The target was the S subunit of a restriction endonuclease from Lachnospiraceae, or possibly a single domain of it. Its binding site lay on helices from the two ends of the chain.

Target sequence: KKRKQLEGLDILIKARFVEMFGDPIQNEKNWSRRSLEQLCHSIVDCPHSTPNYISEDTGFMCIRTSVVKKNKILWDEIEYIVEDEFNQRIQRKRPEKGDIVYTREGAILGIAAIIDRNCNVALGQRSMLLSPDSSVCTSEFICTAMNSDSFLSNALRGISGSASPHINVGDIKSFEMIAPPLELQRKFSEFNSQVDKFQLIFHIF

Starting nanobody (VHH): QVQLVESGGGLVQPGRSLRLSCAASGYISSDIIVAWYRQAPGKQRELVASILGDVYTQYADSVKGRFTISRDNGKNTVYLQMNSLKPEDTAVYYCNVGGGQYWGQGTQVTVSS

Structure prediction before any mutation:
């Protein structure tokens, strides 16, 4: 018998989020609100140049948007760049564990994932990097909230006449987000960790 | 700090049943994994069953259909029902909470004629 129960765990995480915090746009639990700029100590655009992706491990990873899924980076499909290009691509900010990659244009618009490990990684094109301020929010909270349909719909409001929708870094900085107490956000982070461990244990079986 | 105490082990004949209990000294949220592991002499500790919430369960292939993990949130207790026991189930059984965070001392299960 396949573990169909584990296929429902993504739905469980989303349901737990709504149970604890409500919808981030409707704010039916009446949490205080802060801009994403207030919740992050850094929000930076990716470099605009096209990376020279290499399949062989150089020690320097580069995140193409194709490996960014809701709440997950497909590290097994990661591609690499040479050290000189890595150094150029991290000049604005060196991505680090806990940072969020957010896709901002193209076919995979509006998808957030956490860099969940210590590694030498840079962003490719069509994305941005959000670095949460751990004194006011957790990466898991913000990433889950940003992956909601309501957040994306709100972020795209006012974009008219565009044949290819996109989200500007300046616009994302001003977007309001609910700001529940950090203690509740940490409980949600622990739940996410438990779900990840549960899925890992199942995979090893 | 949560302390875990396993009970319910013993010596039984093949084909019989045992029910292991794991009592926690503190509240264990349904948001936290609880698991049973076992270790036979000379072997590495292996995962037997795990539960998240009340209904998300996983089992080792060697125990599927025979063992059932469950929890009673009101009693702060997790159970392992072991049916159709075989000699190869002989081991010390350990309760584990939080994906490795807390471990019990173990309870011996011996299946022998």
């Amino acid at each position: 018998k396949k573990r169909k129960q584990l296929e429902g765990l993504d739905i469980l995480i989303k349901a737990r989020f709504v149970e604890m915090f409500g919808d981030p746009i409707q704010n039916e639990k009446n949490w205080s609100r802060r801009s994403l700029e207030q919740l992050c100590h850094s929000i930076v655009d990716c470099p605009h140049s096209t990376p020279n992706y290499i399949s062989e491990d150089t020690g320097f990873m580069c995140i193409r948007t194709s490996v960014v899924k809701k709440n997950k980076i497909l590290w097994d499909e990661i591609e690499y760049i040479v050290e000189d290009e890595f150094n150029q691509r991290i000049q604005r900010k060196r991505p680090e564990k806990g940072d969020i990659v957010y896709t901002r244009e193209g076919a995979i618009l509006g998808i957030a994932a956490i860099i969940d490990r210590n590694c030498n990684v840079a962003l490719g094109q069509r994305s941005m990097l959000l670095s949460p301020d751990s004194s006011v929010c957790t990466s898991e909270f913000i990433c889950t909230a940003m992956n909601s349909d309501s957040f994306l719909s709100n972020a795209l409001r006012g974009i008219s006449g565009s044949a290819s929708p996109h989200i500007n870094v300046g616009d994302i900085k001003s977007f309001e987000m609910i700001a529940p107490p950090l203690e509740l956000q940490r409980k949600f982070s622990e739940f996410n960790s438990q779900v990840d461990k549960f899925q890992l244990i199942f995979h090893i079986f | 700090q949560v302390q875990l105490v396993e009970s319910g082990g013993g010596l039984v004949q093949p084909g019989r049943s045992l029910r292991l209990s794991c009592a926690a000294s503190g509240y264990i949220s349904s948001d936290i994994i609880v698991a049973w592991y076992r270790q036979a002499p000379g072997k590495q500790r292996e995962l037997v069953a795990s539960i998240l919430g009340d209904v998300y369960t996983q089992y080792a292939d060697s125990v599927k259909g025979r063992f059932t993990i469950s929890r009673d949130n009101g009693k702060n207790t997790v159970y392992l029902q072991m049916n159709s026991l075989k000699p190869e189930d002989t081991a010390v059984y350990y309760c584990n909470v939080g994906g490795g965070q807390y471990w019990g001392q173990g309870t011996q299960v011996t299946v022998s004629s």

Residues are numbered sequentially along each chain, not by an antibody scheme. The site combined the target's nonpolar L9, L12, F191, V195, F198, I201 and F202 with G8, the polar Q5 and Q194, and the charged R16, E190 and K197. All structures and binding outcomes here were predicted, not measured. Each candidate was made from the best design so far, called the template, and compared with it.

Following the binder mutation Y56F, predicted affinity turned out higher. In CDR2, the tyrosine had rested against target L9, L12 and F198. Phenylalanine kept these neighbours and added G8, while binder D31 packed more closely against target R16. The mutation removed only a hydroxyl, which suggested that this greasy patch preferred a plain ring. The candidate became the template.

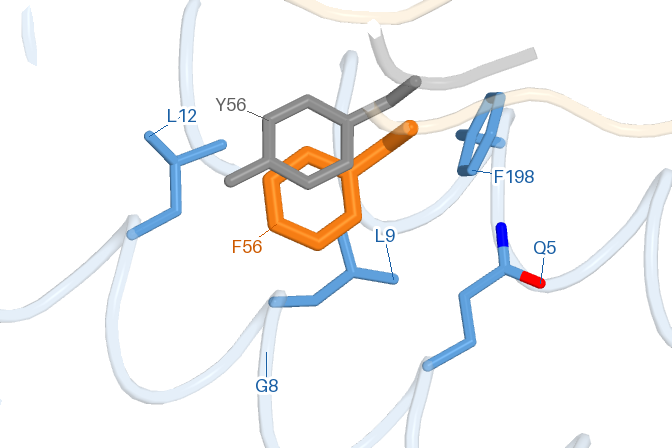
Y56F beside target Q5, G8, L9, L12 and F198, with the old side chain gray, the new one orange and target residues blue. In every panel, a dashed line is a polar contact in that particular model; the text follows the consensus of the predictions, so the two can differ.

G99F in CDR3 gave what was likely a poorer binder than the template. Glycine had only grazed target Q194 and K197, whereas phenylalanine lay against K197 and I201. The added contact did not explain the decline, and the mutation was dropped.

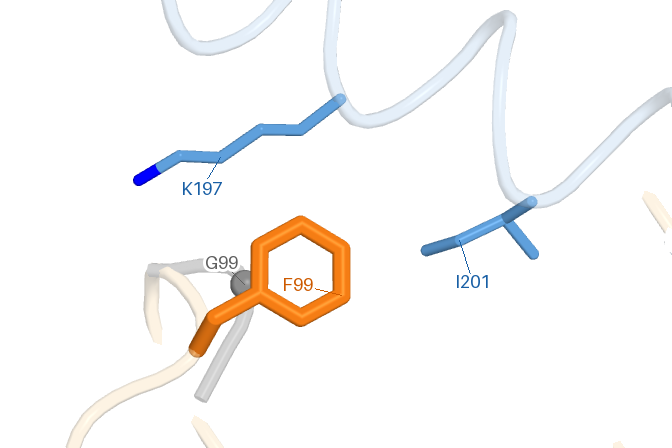
G99F with target K197 and I201.

With D31S in CDR1, predicted binding moved sharply downward. Aspartate had formed a salt bridge with target R16 and touched F191. Serine still touched F191 and hydrogen-bonded to R16, but a neutral hydroxyl was apparently a poor substitute for a negative charge beside arginine. D31 stayed.

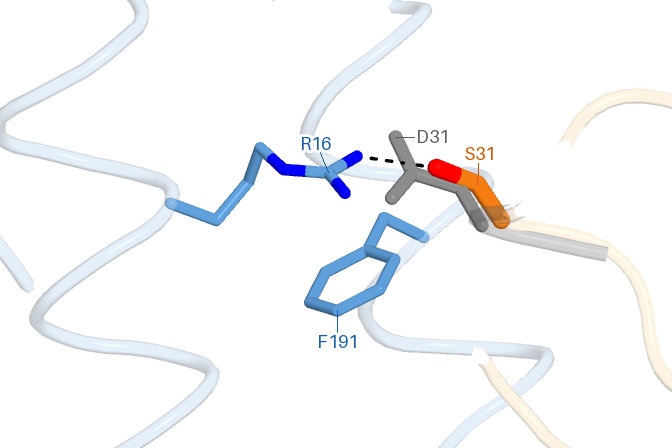
D31S with target R16 and F191.

After I33V, S50A, L52I and G99V together, computed affinity came out higher. In CDR1, V33 kept the backbone hydrogen bond to target Q194 and the packing with Q194 and F198, but lost I201. In CDR2, A50 added target F202 to its contact with F198, and I52 reached F191 and Q194 as well as V195 and F198. In CDR3, V99 settled against target K197, which glycine had only brushed. Binder F56 also gained target Q5 and lost L12.

Fuller coverage of the nonpolar surface was a plausible cause, although no single mutation could be credited. All four entered the template.

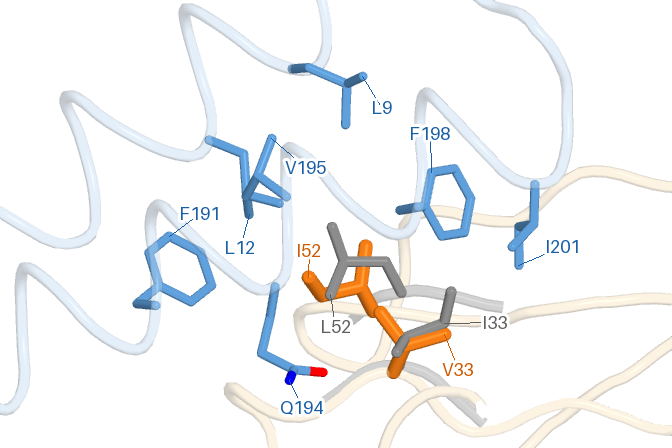
L52I and I33V with target residues including F191, Q194, V195, F198 and I201.

D31Y in CDR1 likely made a far poorer binder than the template. The candidate could not be placed reliably on the target, so its contacts were unknown. Trading aspartate for a bulky neutral ring removed the charge that had paired with target R16, probably the same problem as with serine. It was discarded.

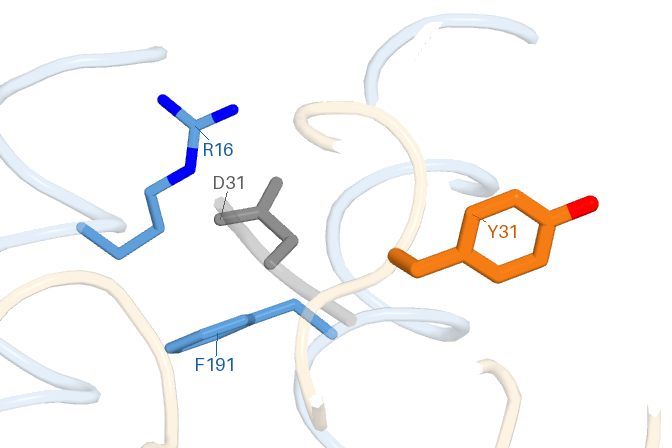
D31Y laid onto the template's pose, near target R16 and F191.

For D31L, V33A, Y59L and G98F combined, the direction of predicted binding was steeply downward. In the template, D31 had paired with target R16 and V33 had touched Q194 and F198. Y59 in CDR2 had merely skimmed target F202, as G98 in CDR3 had skimmed Q194 and K197. No dependable pose emerged for the candidate, which was set aside. Loss of the salt bridge was a reasonable suspect, but the other mutations could have contributed.

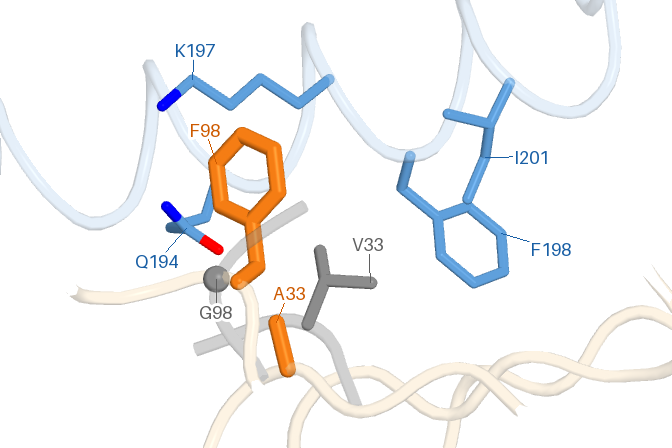
G98F and V33A laid onto the template's pose, near target Q194, K197, F198 and I201.

Modelled affinity following F56W in CDR2 turned out much lower. Phenylalanine had contacted target Q5, G8, L9 and F198, and tryptophan exchanged Q5 for L12 while keeping the rest. So small a shift hardly explained so large a loss, though the bigger double ring may have fitted awkwardly against the helices. F56 was retained.

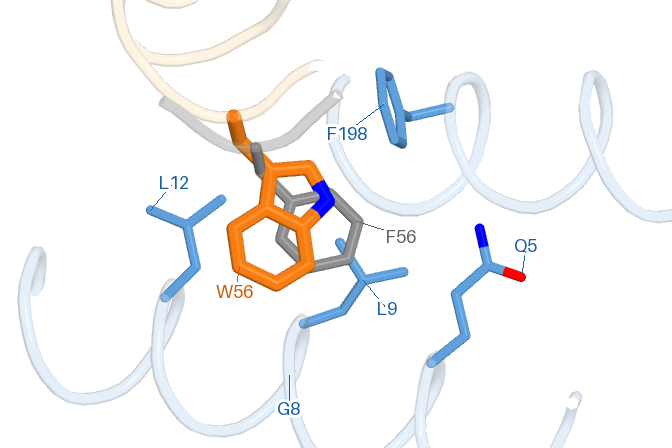
F56W with target Q5, G8, L9, L12 and F198.

D31L alone gave what was likely a much weaker binder than the template, and it was not kept. Its position on the target was unresolved. Leucine resembles aspartate in outline but cannot form a salt bridge with target R16. Small polar, aromatic and aliphatic replacements had now all fared badly at this CDR1 position, which pointed to charge as the important property.

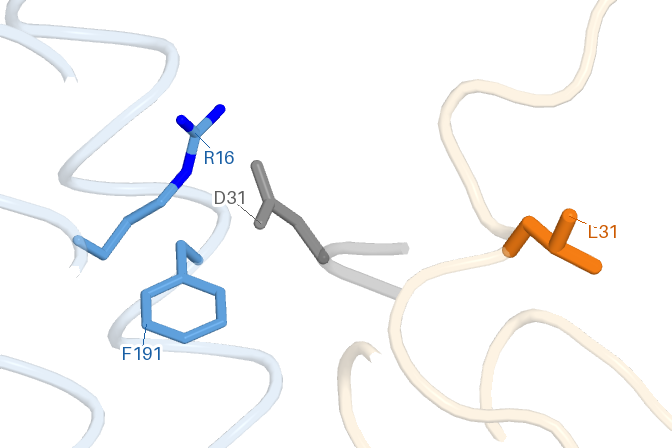
D31L laid onto the template's pose, near target R16 and F191.

Q58Y in CDR2 sent predicted binding far downward. Glutamine had hydrogen-bonded to target Q5 while lying against F198, F202 and I204. The tyrosine candidate yielded no trustworthy complex. Perhaps a rigid ring could not fit where the slender, flexible amide had served both polar and nonpolar neighbours. Q58 remained.

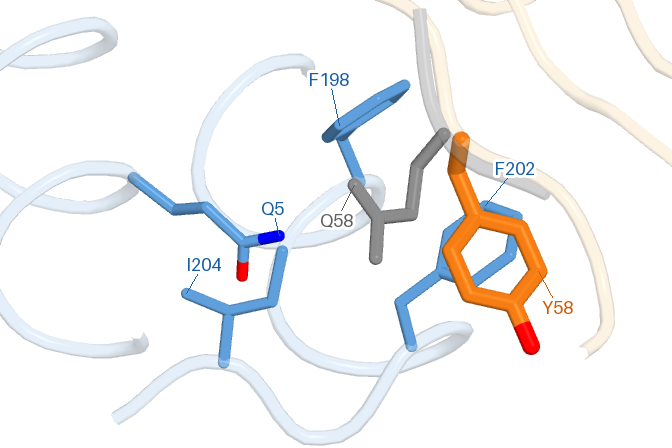
Q58Y laid onto the template's pose, near target Q5, F198, F202 and I204.

After the CDR2 mutations A50L, I52P, F56N and Y59R, expected affinity was far lower. Binder A50, I52 and F56 had all touched target F198, with Y59 at the fringe near F202, and the new contacts could not be established. Leucine may have crowded the interface, proline may have distorted the backbone, and asparagine gave up the aromatic surface. Their effects and arginine's could not be separated, and none was carried forward.

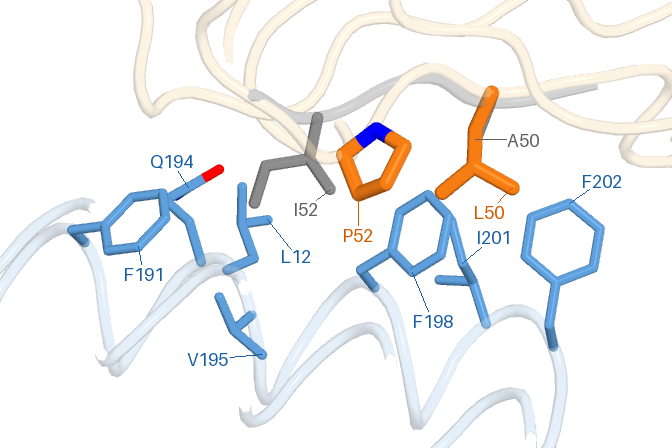
I52P and A50L laid onto the template's pose, near target residues including F191, V195, F198 and F202.

V99W in CDR3 likely made a poorer binder than the template. Valine had leaned on target K197 alone. Tryptophan spread across Q194, K197, F198 and I201 and hydrogen-bonded to the backbone of Q194. As with phenylalanine here, more contact came with a worse prediction, suggesting that large rings carried a cost the contacts did not show. V99 stayed.

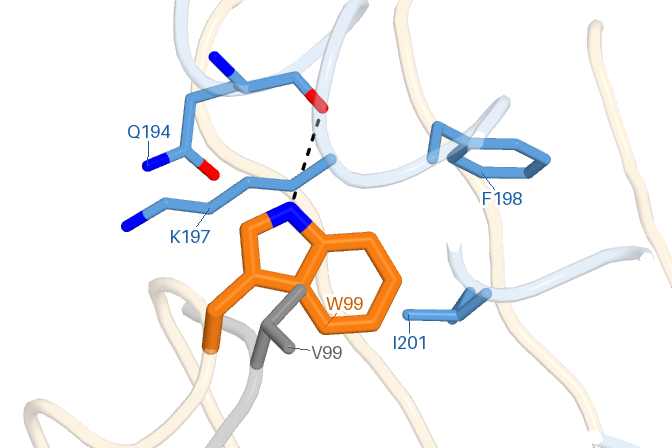
V99W with target Q194, K197, F198 and I201.

With G98D in CDR3, predicted binding moved upward. Glycine had made only glancing contact with target Q194 and K197. Aspartate hydrogen-bonded to the former and formed a salt bridge with the latter. It also sat near the negative target E190, but the new pairings apparently outweighed that repulsion. This candidate became the template.

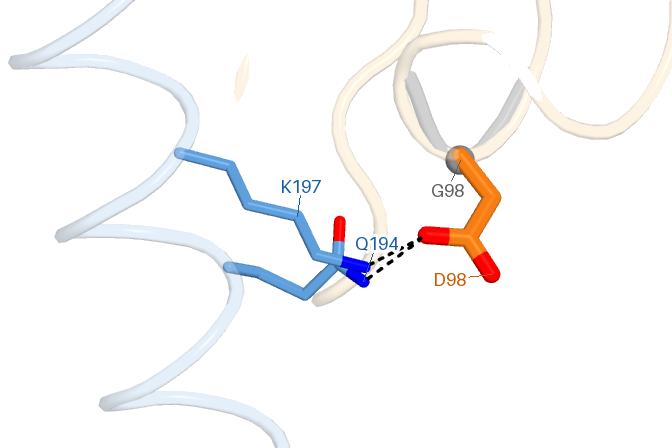
G98D with target Q194 and K197.

Following I32L, I52F, F56Y and D98G, computed affinity turned out much lower. In CDR1, L32 touched target Q194 as isoleucine had. F52 extended to target L9 and L12, while Y56 lost Q5. G98 made a backbone hydrogen bond to target Q194 but had no salt bridge to K197. Reversing two individually favorable mutations probably contributed, leaving the effects of L32 and F52 uncertain. The template was kept.

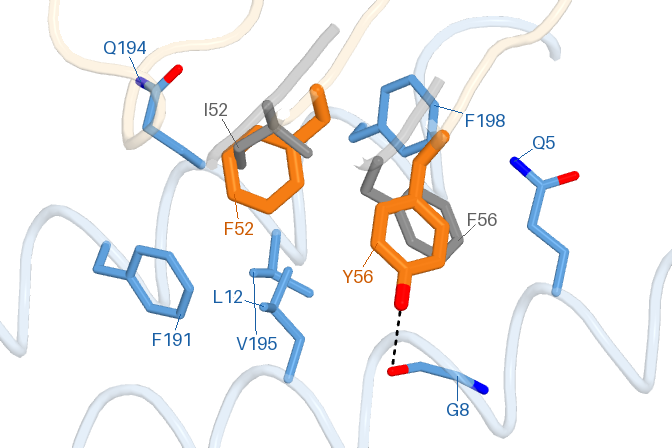
I52F and F56Y with target Q5, G8, L12, F191, Q194, V195 and F198.

A50S, I52L, F56Y and D98G, all returns to starting residues, likely gave a far poorer binder than the template. S50 lost target F202, L52 lost F191 and Q194, and G98 gave up the bonds to Q194 and K197. Y56 lost target Q5 but gained a hydrogen bond to the backbone of G8. That bond seemingly could not offset thinner packing and a missing salt bridge, and the candidate was dropped.

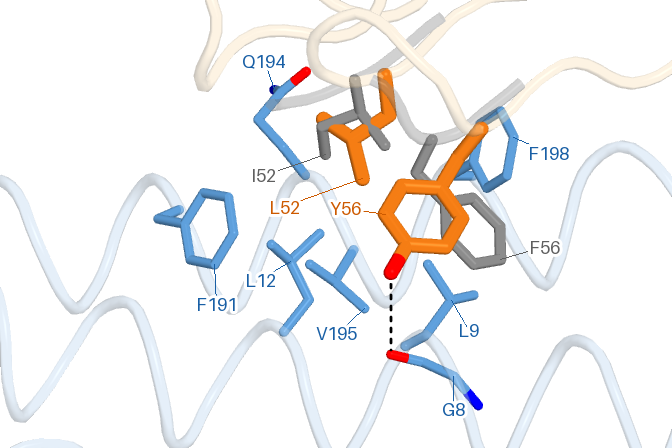
F56Y and I52L with target G8, L9, L12, F191, Q194, V195 and F198.

For I32L, A50S, I52L and F56Y, predicted binding went sharply downward. Both leucines kept the target partners of the isoleucines they replaced, but S50 lost target F202 and Y56 lost Q5, G8 and L9. Binder D98 was still present, so the decline plausibly reflected poorer CDR2 packing, though no mutation was isolated. The template was unchanged.

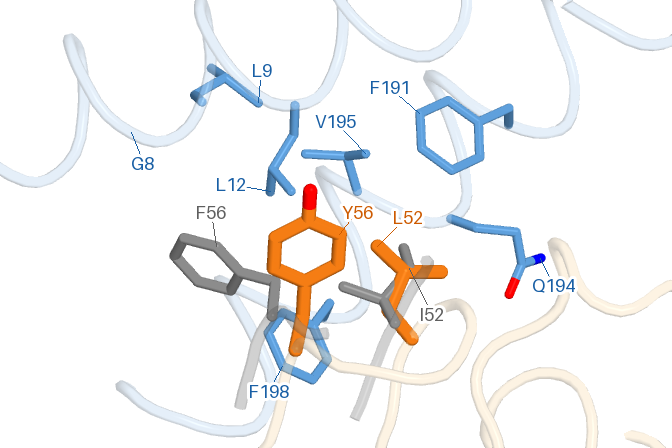
I52L and F56Y with target G8, L9, L12, F191, Q194, V195 and F198.

The best design overall carried I33V, S50A, L52I, Y56F, G98D and G99V. It was predicted to bind far better than the starting nanobody, with a confidently modelled interface.

Final sequence: QVQLVESGGGLVQPGRSLRLSCAASGYISSDIVVAWYRQAPGKQRELVAAIIGDVFTQYADSVKGRFTISRDNGKNTVYLQMNSLKPEDTAVYYCNVDVGQYWGQGTQVTVSS

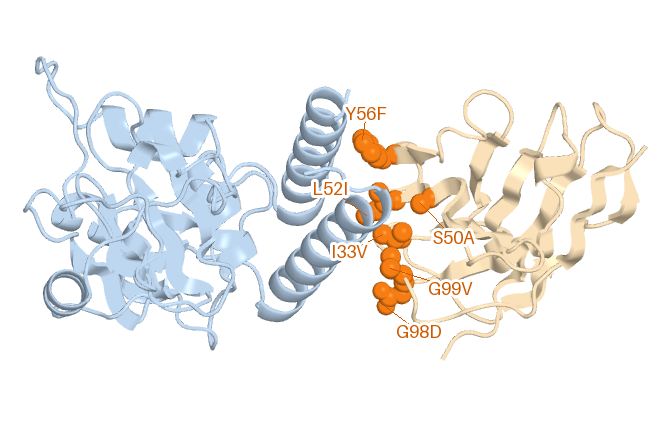
The final complex, with the target pale blue, the binder pale orange and side chains that differ from the start as orange spheres.

Taken together, the predictions favored a closely fitted nonpolar core around target F198, supported by two salt bridges. The core used compact side chains at binder V33, A50 and I52, which were adopted as a group, and a plain aromatic ring at F56, with framework L47 covering target I201 and F202. Binder D31 paired with target R16, and binder D98 with target K197. Binder Q58 supplied an amide for target Q5, I32 and the V33 backbone met target Q194, and a modest V99 lay against target K197 and I201.

The predictions argued against removing the negative charge at binder position 31, adding a hydroxyl or a larger ring at 56, and placing tyrosine at 58 or large aromatics at 99. On this target, they favored matched charge and fit over extra bulk.